# A nanobody against a RelE/ParE family toxin

The nanobody covers a surface of helices and strands on its target, a bacterial type II toxin-antitoxin system RelE/ParE family toxin. Isoleucines and leucines lie there among arginines and glutamates, making a patch that is partly oily and partly charged. All structures here are generated by a model, and the effects on binding are predicted from them rather than measured.

Target sequence: MPYEIVLTVEAIGDLRNLRADLRSKARSAIETYLRYEPMKVSKSRIKRLRGLLHPEYRLRVDELRVFYDIRENTVEVLAIVPKSEAEDWLEQNGEADEGSNSERSSE

Starting nanobody: DVQLVESGGGLVQPGGSLRLSCVASGFFFELLLMGWVRQAPGKGLEWVSEISSFDDTKYADSVKGRFAISRDNAKNTLYLQMNRLKPEDTAVYYCARGELENGNIDYAGQGTQVTVSS

This is the structural model for those sequences.
């Protein structure tokens, strides 16, 4: 069963601000990797951000990082930021989970 | 300027079909939630369908299985294919931008009349 994909207002703004080629690449990767298996962790693509309640996951798209949550059958894309800004974004926007440690990294 | 221009309405017999079109301009159409709402004579506004920027579709129960929403981002155009039309589908149909199921309409066009009658 495919997941629905929705963008937050912030994520829309992030996509709007990208060059057209990067925006197309980001949209394509979101469709390719998040439509059916958004929780399928991998070394190079999807990472679970354990220790955080929000965001739960990160998708790597070349130099971009896509932060998202999963609610029932919906992937909510929260932000799309450059790798260089990902750690700062997580520090400013992430919500820590009690009793867990997670890597706060765009690795 | 934001513009939404609907077309394709008309008079059709029960059981017939119509295809509505909506050409959008003045905003990043491909990134936004779009859809259709309608207003029957003497009635309030009713949500019909919406389609996300990733082509996820939703429909009101009254039209599910009969109507199909789609979009063509290259042409900035939203479509509504309406099949097996019933007299109850008679309304002015508005193309709209927003989270329409939730009642959040950012912008709507002027509407196109659909009349289903013998």
């Amino acid at each position: 069963m495919p997941y629905e994909i929705v963008l937050t207002v912030e994520a829309i703004g992030d996509l709007r601000n990208l060059r057209a080629d990067l925006r197309s690449k980001a949209r394509s990767a979101i469709e390719t990797y998040l439509r059916y298996e958004p929780m399928k962790v991998s070394k190079s693509r999807i990472k679970r951000l354990r220790g955080l309640l929000h965001p739960e996951y990160r998708l790597r798209v070349d130099e971009l990082r896509v932060f998202y949550d999963i609610r029932e059958n919906t992937v909510e894309v929260l932000a799309i930021v450059p790798k260089s800004e990902a750690e700062d974004w997580l520090e400013q926007n992430g919500e820590a989970d009690e009793g867990s440690n997670s890597e706060r990294s765009s690795e | 300027d934001v513009q939404l221009v609907e077309s394709g309405g008309g008079l059709v017999q029960p059981g017939g079909s119509l295809r509505l079109s909506c050409v959008a301009s003045g905003f990043f159409f491909e990134l936004l939630l779009m859809g259709w709402v309608r207003q029957a004579p003497g009635k309030g506004l009713e949500w019909v369908s919406e389609i996300s920027s990733f082509d996820d579709t939703k429909y009101a129960d009254s039209v599910k299985g009969r109507f199909a929403i789609s979009r063509d981002n290259a042409k900035n155009t939203l479509y509504l294919q309406m099949n097996r039309l019933k007299p109850e589908d008679t309304a002015v149909y508005y193309c709209a931008r927003g989270e329409l199921e939730n009642g959040n309409i950012d912008y709507a066009g002027q509407g196109t009349q659909v009349t289903v009658s013998s």

Residues are numbered sequentially along each chain, not by an antibody scheme. Each trial makes one substitution in the incumbent, the best design so far, and is compared with it.

## The edges of the interface

What happens with Lys58His, at the end of the nanobody's second binding loop?

The design ranks better and becomes the incumbent. Lys58 forms a salt bridge with Glu4 on a target strand, and His58 keeps that partner through a hydrogen bond. A full positive charge seems unnecessary here, and the shorter, less flexible histidine may be easier to hold in place.

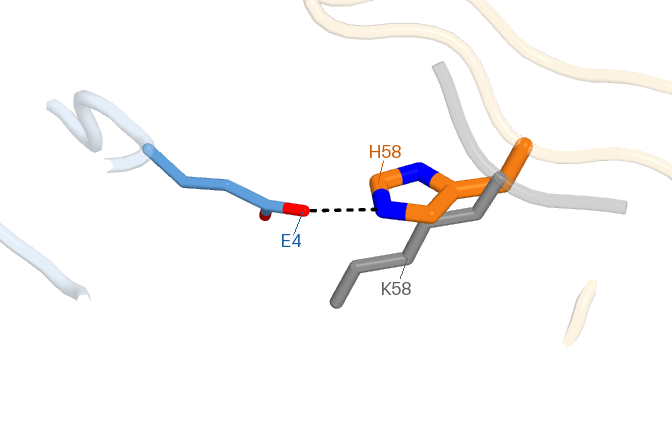
Lys58His beside target Glu4, with the old side chain gray, the new one orange and the target residue blue. Here and below, any dashes link polar atoms that lie close in one sampled model; the text goes by what most predictions agree on, which may be fewer bonds.

How does Phe28Gln fare in the first binding loop?

Computed binding goes down sharply. Phe28 lies against the target's Arg16 and Arg23, whereas the glutamine variant cannot be placed reliably. Arginine has a hydrocarbon stem as well as a charged tip, so a nonpolar neighbor may suit this spot better than an amide.

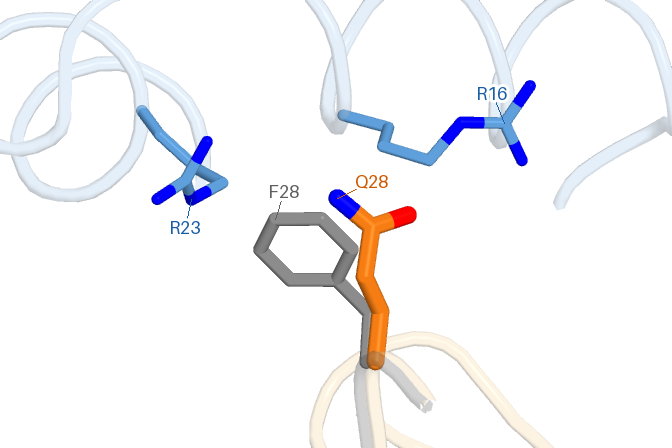
Phe28Gln laid onto the earlier design's pose, with target Arg16 and Arg23.

What does Glu30Asp, a shorter acid in the same loop, do?

It ranks far worse. In the incumbent, Glu30 forms salt bridges with target Arg23 and Arg27, plus a backbone hydrogen bond to Arg27. Asp30 keeps only the backbone bond. Since the charge is unchanged, lost reach is the likely cause.

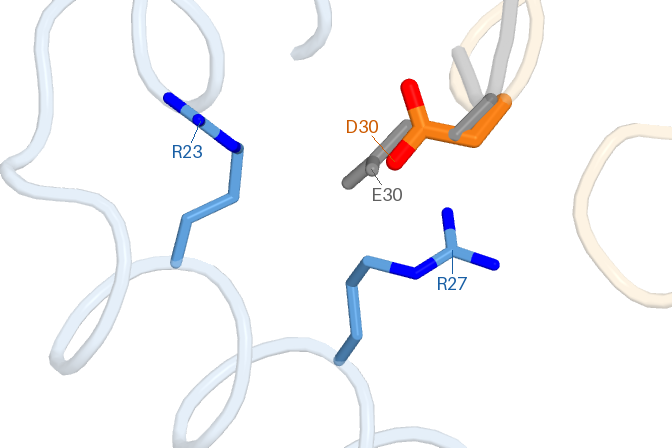
Glu30Asp with target Arg23 and Arg27.

## The second loop and the target's strands

What comes of Ser52Ile, which puts a branched hydrocarbon in the second loop?

By the model, this variant is much less likely to bind. Ser52 only grazes target Ile5, and with isoleucine no dependable arrangement of the complex emerges. Two isoleucines could pack together in principle, but there may be too little room here.

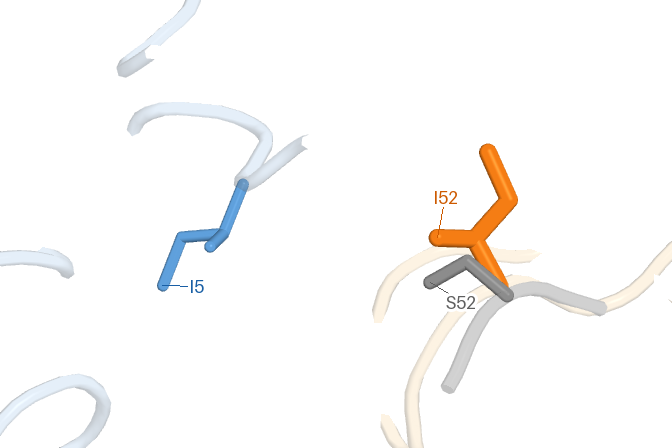
Ser52Ile overlaid on the earlier design's pose, near target Ile5.

And Ser53Asp, one position along?

Computed binding falls steeply. Ser53 makes a backbone hydrogen bond to target Arg27, while the aspartate variant has no clear placement. An acid near an arginine looks attractive, but the target's Ile5 and Leu7 are also close, and a larger, charged group may fit poorly among them.

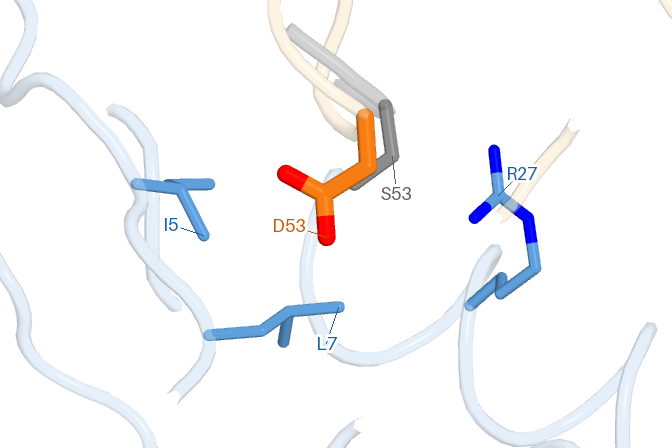
Ser53Asp laid onto the earlier design's pose, with target Ile5, Leu7 and Arg27.

How does the second loop take the charge reversal Asp56Arg?

The design ranks far worse. Asp56 rests against target Glu4, hydrogen-bonds to the backbone of Ile5 and forms a salt bridge with Arg35. With arginine, the model is unsure where the nanobody sits. The substitution probably sets like charges together and removes the acceptor for that backbone bond.

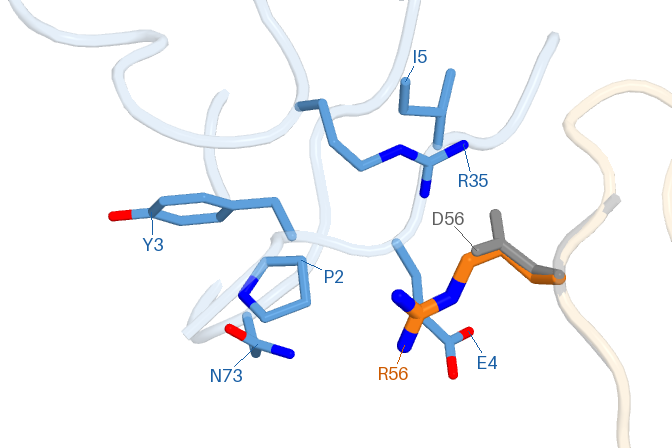
Asp56Arg overlaid on the earlier design's pose, with target residues including Glu4, Ile5 and Arg35.

What about Asp56Asn, which keeps the shape and makes it neutral?

Computed binding again goes far down. The predicted complex is too uncertain to show whether any of aspartate's contacts survive. Asparagine is similar in size and can still form hydrogen bonds, so both substitutions point to a need for negative charge opposite target Arg35.

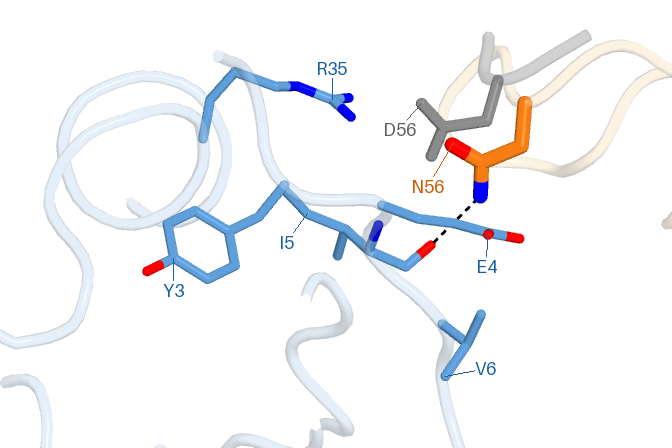
Asp56Asn with target Tyr3, Glu4, Ile5, Val6 and Arg35.

## The first loop and the target's helices

Where does Leu32Asn, a polar substitution in the first loop, leave the design?

It ranks worse than the incumbent. Leu32 leans on target Ile12, but Asn32 makes no consistent contact with the target. The small amide presumably offers too little nonpolar surface to cover an isoleucine.

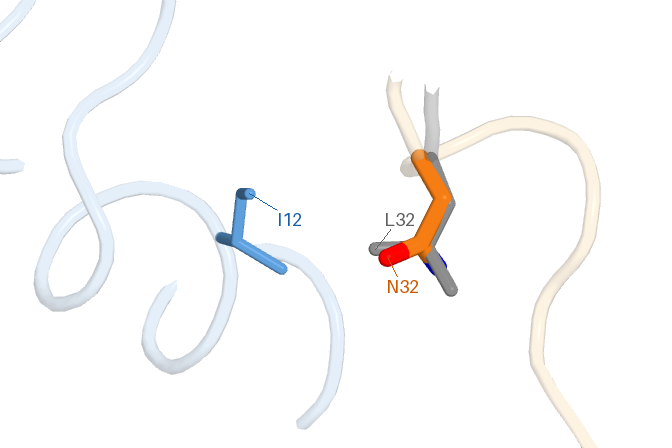
Leu32Asn beside target Ile12.

What is the effect of enlarging its neighbor with Leu31Trp?

The model finds this variant far less likely to bind. Leu31 nestles among the target's Ile12, Leu15 and Arg16, and the tryptophan version yields no trustworthy docking. Both side chains are hydrophobic, which suggests that the broad double ring is the wrong size or shape for the space.

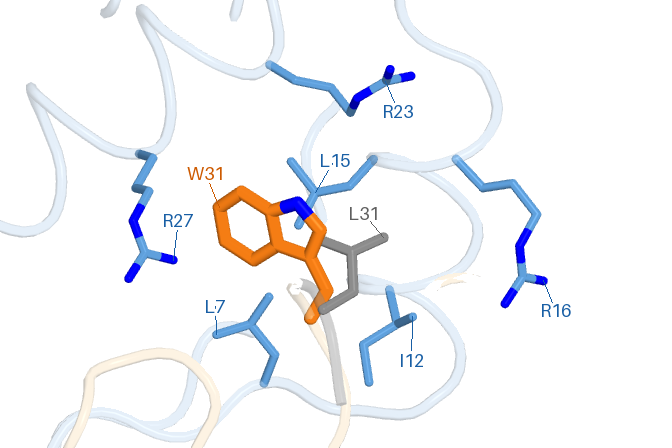
Leu31Trp among target residues including Ile12, Leu15 and Arg16.

How does an aromatic ring fare next door, in Leu32Tyr?

Computed binding goes up, and Tyr32 joins His58 in the incumbent. Tyrosine preserves leucine's packing against target Ile12 and adds a hydrogen bond to Arg16. Set beside the asparagine result, this suggests that a polar group helps when it comes on a side chain large enough to keep the nonpolar contact.

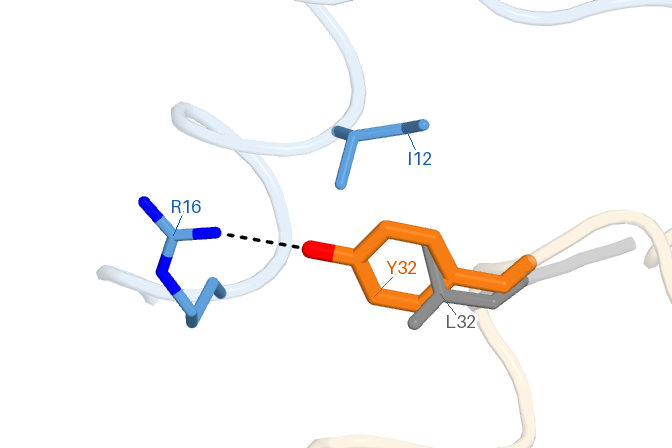
Leu32Tyr with target Ile12 and Arg16.

## Across both loops

What does Ser52Phe do in the second loop of this incumbent?

It ranks far worse. Serine's light touch on target Ile5 gives way to a complex the model cannot settle. As with isoleucine, added bulk may crowd the interface or distort the loop.

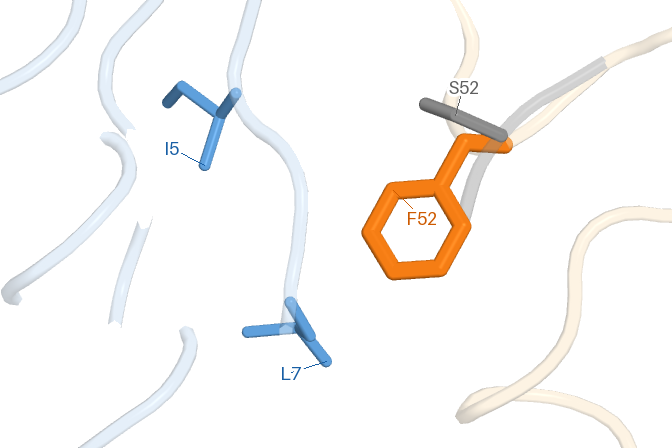
Ser52Phe laid onto the earlier design's pose, with target Ile5 and Leu7.

What follows from Phe28Val, a smaller hydrocarbon in the first loop?

The design is more likely to bind, by the model, and Val28 is carried forward. Phenylalanine touches target Arg16 and Arg23, while valine touches only Arg16, so the contacts alone do not explain the gain. Given the glutamine result, nonpolar character may matter more here than an aromatic ring.

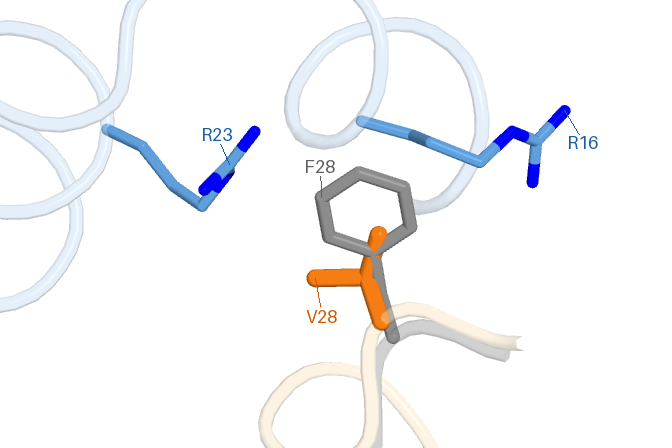
Phe28Val with target Arg16 and Arg23.

How does Ser52Tyr, which carries a hydroxyl on a ring, compare?

Computed binding goes down. The nanobody adopts a different pose, with Tyr52 against target Arg50 and Gly51, whereas Ser52 brushes Ile5. The shift fits the idea that the incumbent's arrangement has little room for a large residue here.

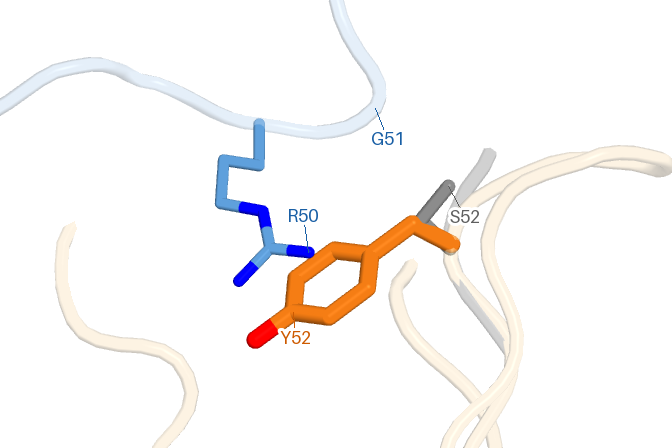
Ser52Tyr with target Arg50 and Gly51, the old binder laid onto the new pose.

What does Glu30Asp do now that Val28 and Tyr32 flank it?

It again ranks far worse. In this incumbent, Glu30 forms a salt bridge with target Arg23 and meets Arg27 through packing and a backbone hydrogen bond. Asp30 keeps those Arg27 contacts and adds a salt bridge there, but loses Arg23. Both aspartate trials lose that link, suggesting that reaching Arg23 is what counts.

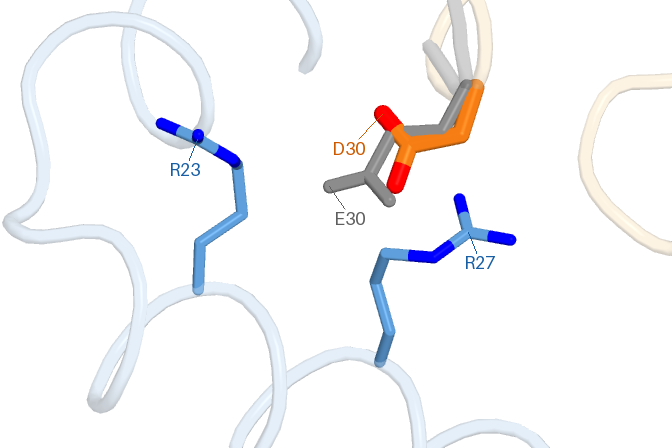
Glu30Asp beside the target's Arg23 and Arg27.

And Glu30Tyr, a long but uncharged side chain at that position?

Computed binding drops a long way. Tyrosine cannot reproduce glutamate's salt bridge with target Arg23, and the variant's position on the toxin is left uncertain. Length without charge appears to serve as poorly as charge without length.

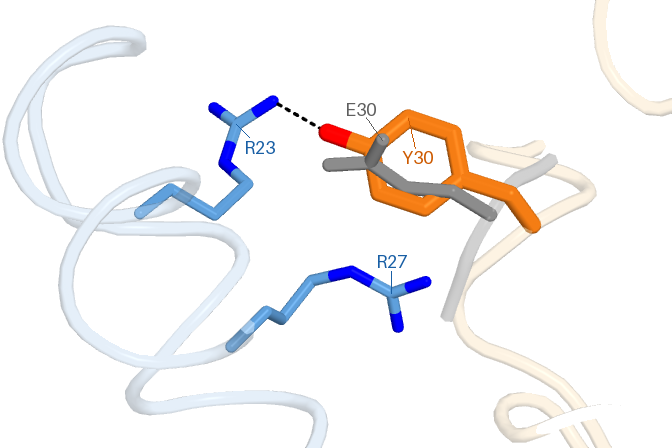
Glu30Tyr with target Arg23 and Arg27.

What happens when Ser53Phe brings a nonpolar ring to the second loop?

The model rates it much less likely to bind. Serine's backbone hydrogen bond to target Arg27 cannot be confirmed in the variant, which lacks a reliable placement. With both an acid and an aromatic ring disfavored, small size is plausibly what this position needs.

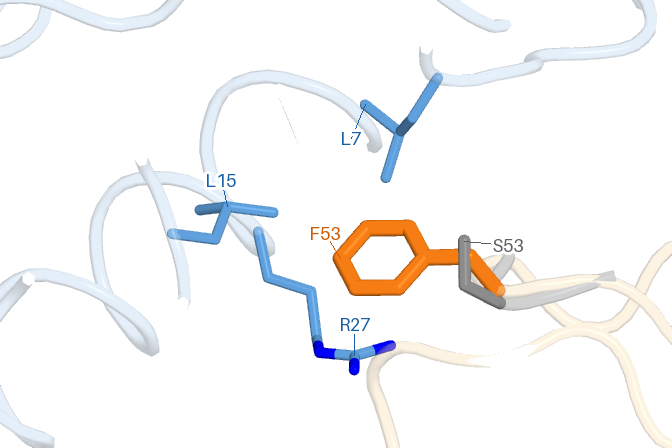
Ser53Phe with target Leu7, Leu15 and Arg27.

## The whole interface

The best design of the series carries Phe28Val/Leu32Tyr/Lys58His. It ranks far better than the start, and its interface is predicted with confidence.

Its sequence is: DVQLVESGGGLVQPGGSLRLSCVASGFVFELYLMGWVRQAPGKGLEWVSEISSFDDTHYADSVKGRFAISRDNAKNTLYLQMNRLKPEDTAVYYCARGELENGNIDYAGQGTQVTVSS

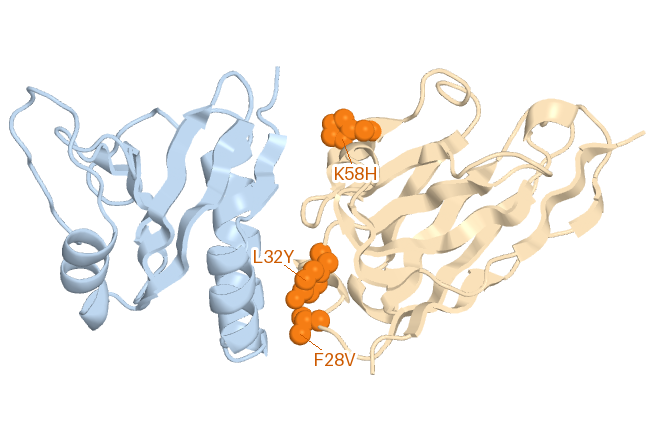
The whole final complex, with the target pale blue, the binder pale orange and the side chains that differ from the start as orange spheres.

Against the target's helices, the predictions favor a compact nonpolar valine at binder position 28, a glutamate at 30 that reaches target Arg23, and a leucine at 31. At 32 they favor tyrosine, which both covers target Ile12 and hydrogen-bonds to Arg16.

In the second loop, they favor small serines at 52 and 53, an aspartate at 56 paired with target Arg35, and a histidine at 58 bonded to target Glu4. The binder's Phe54 lies against target Ile5, Leu7, Arg27 and Ile30 and appears central, though no trial tests it.

The predictions argue against added bulk at 31, 52 or 53, against small polar amides in place of the nonpolar surface at 28 or 32, against shortening the acid at 30, and against giving up the negative charge at 30 or 56.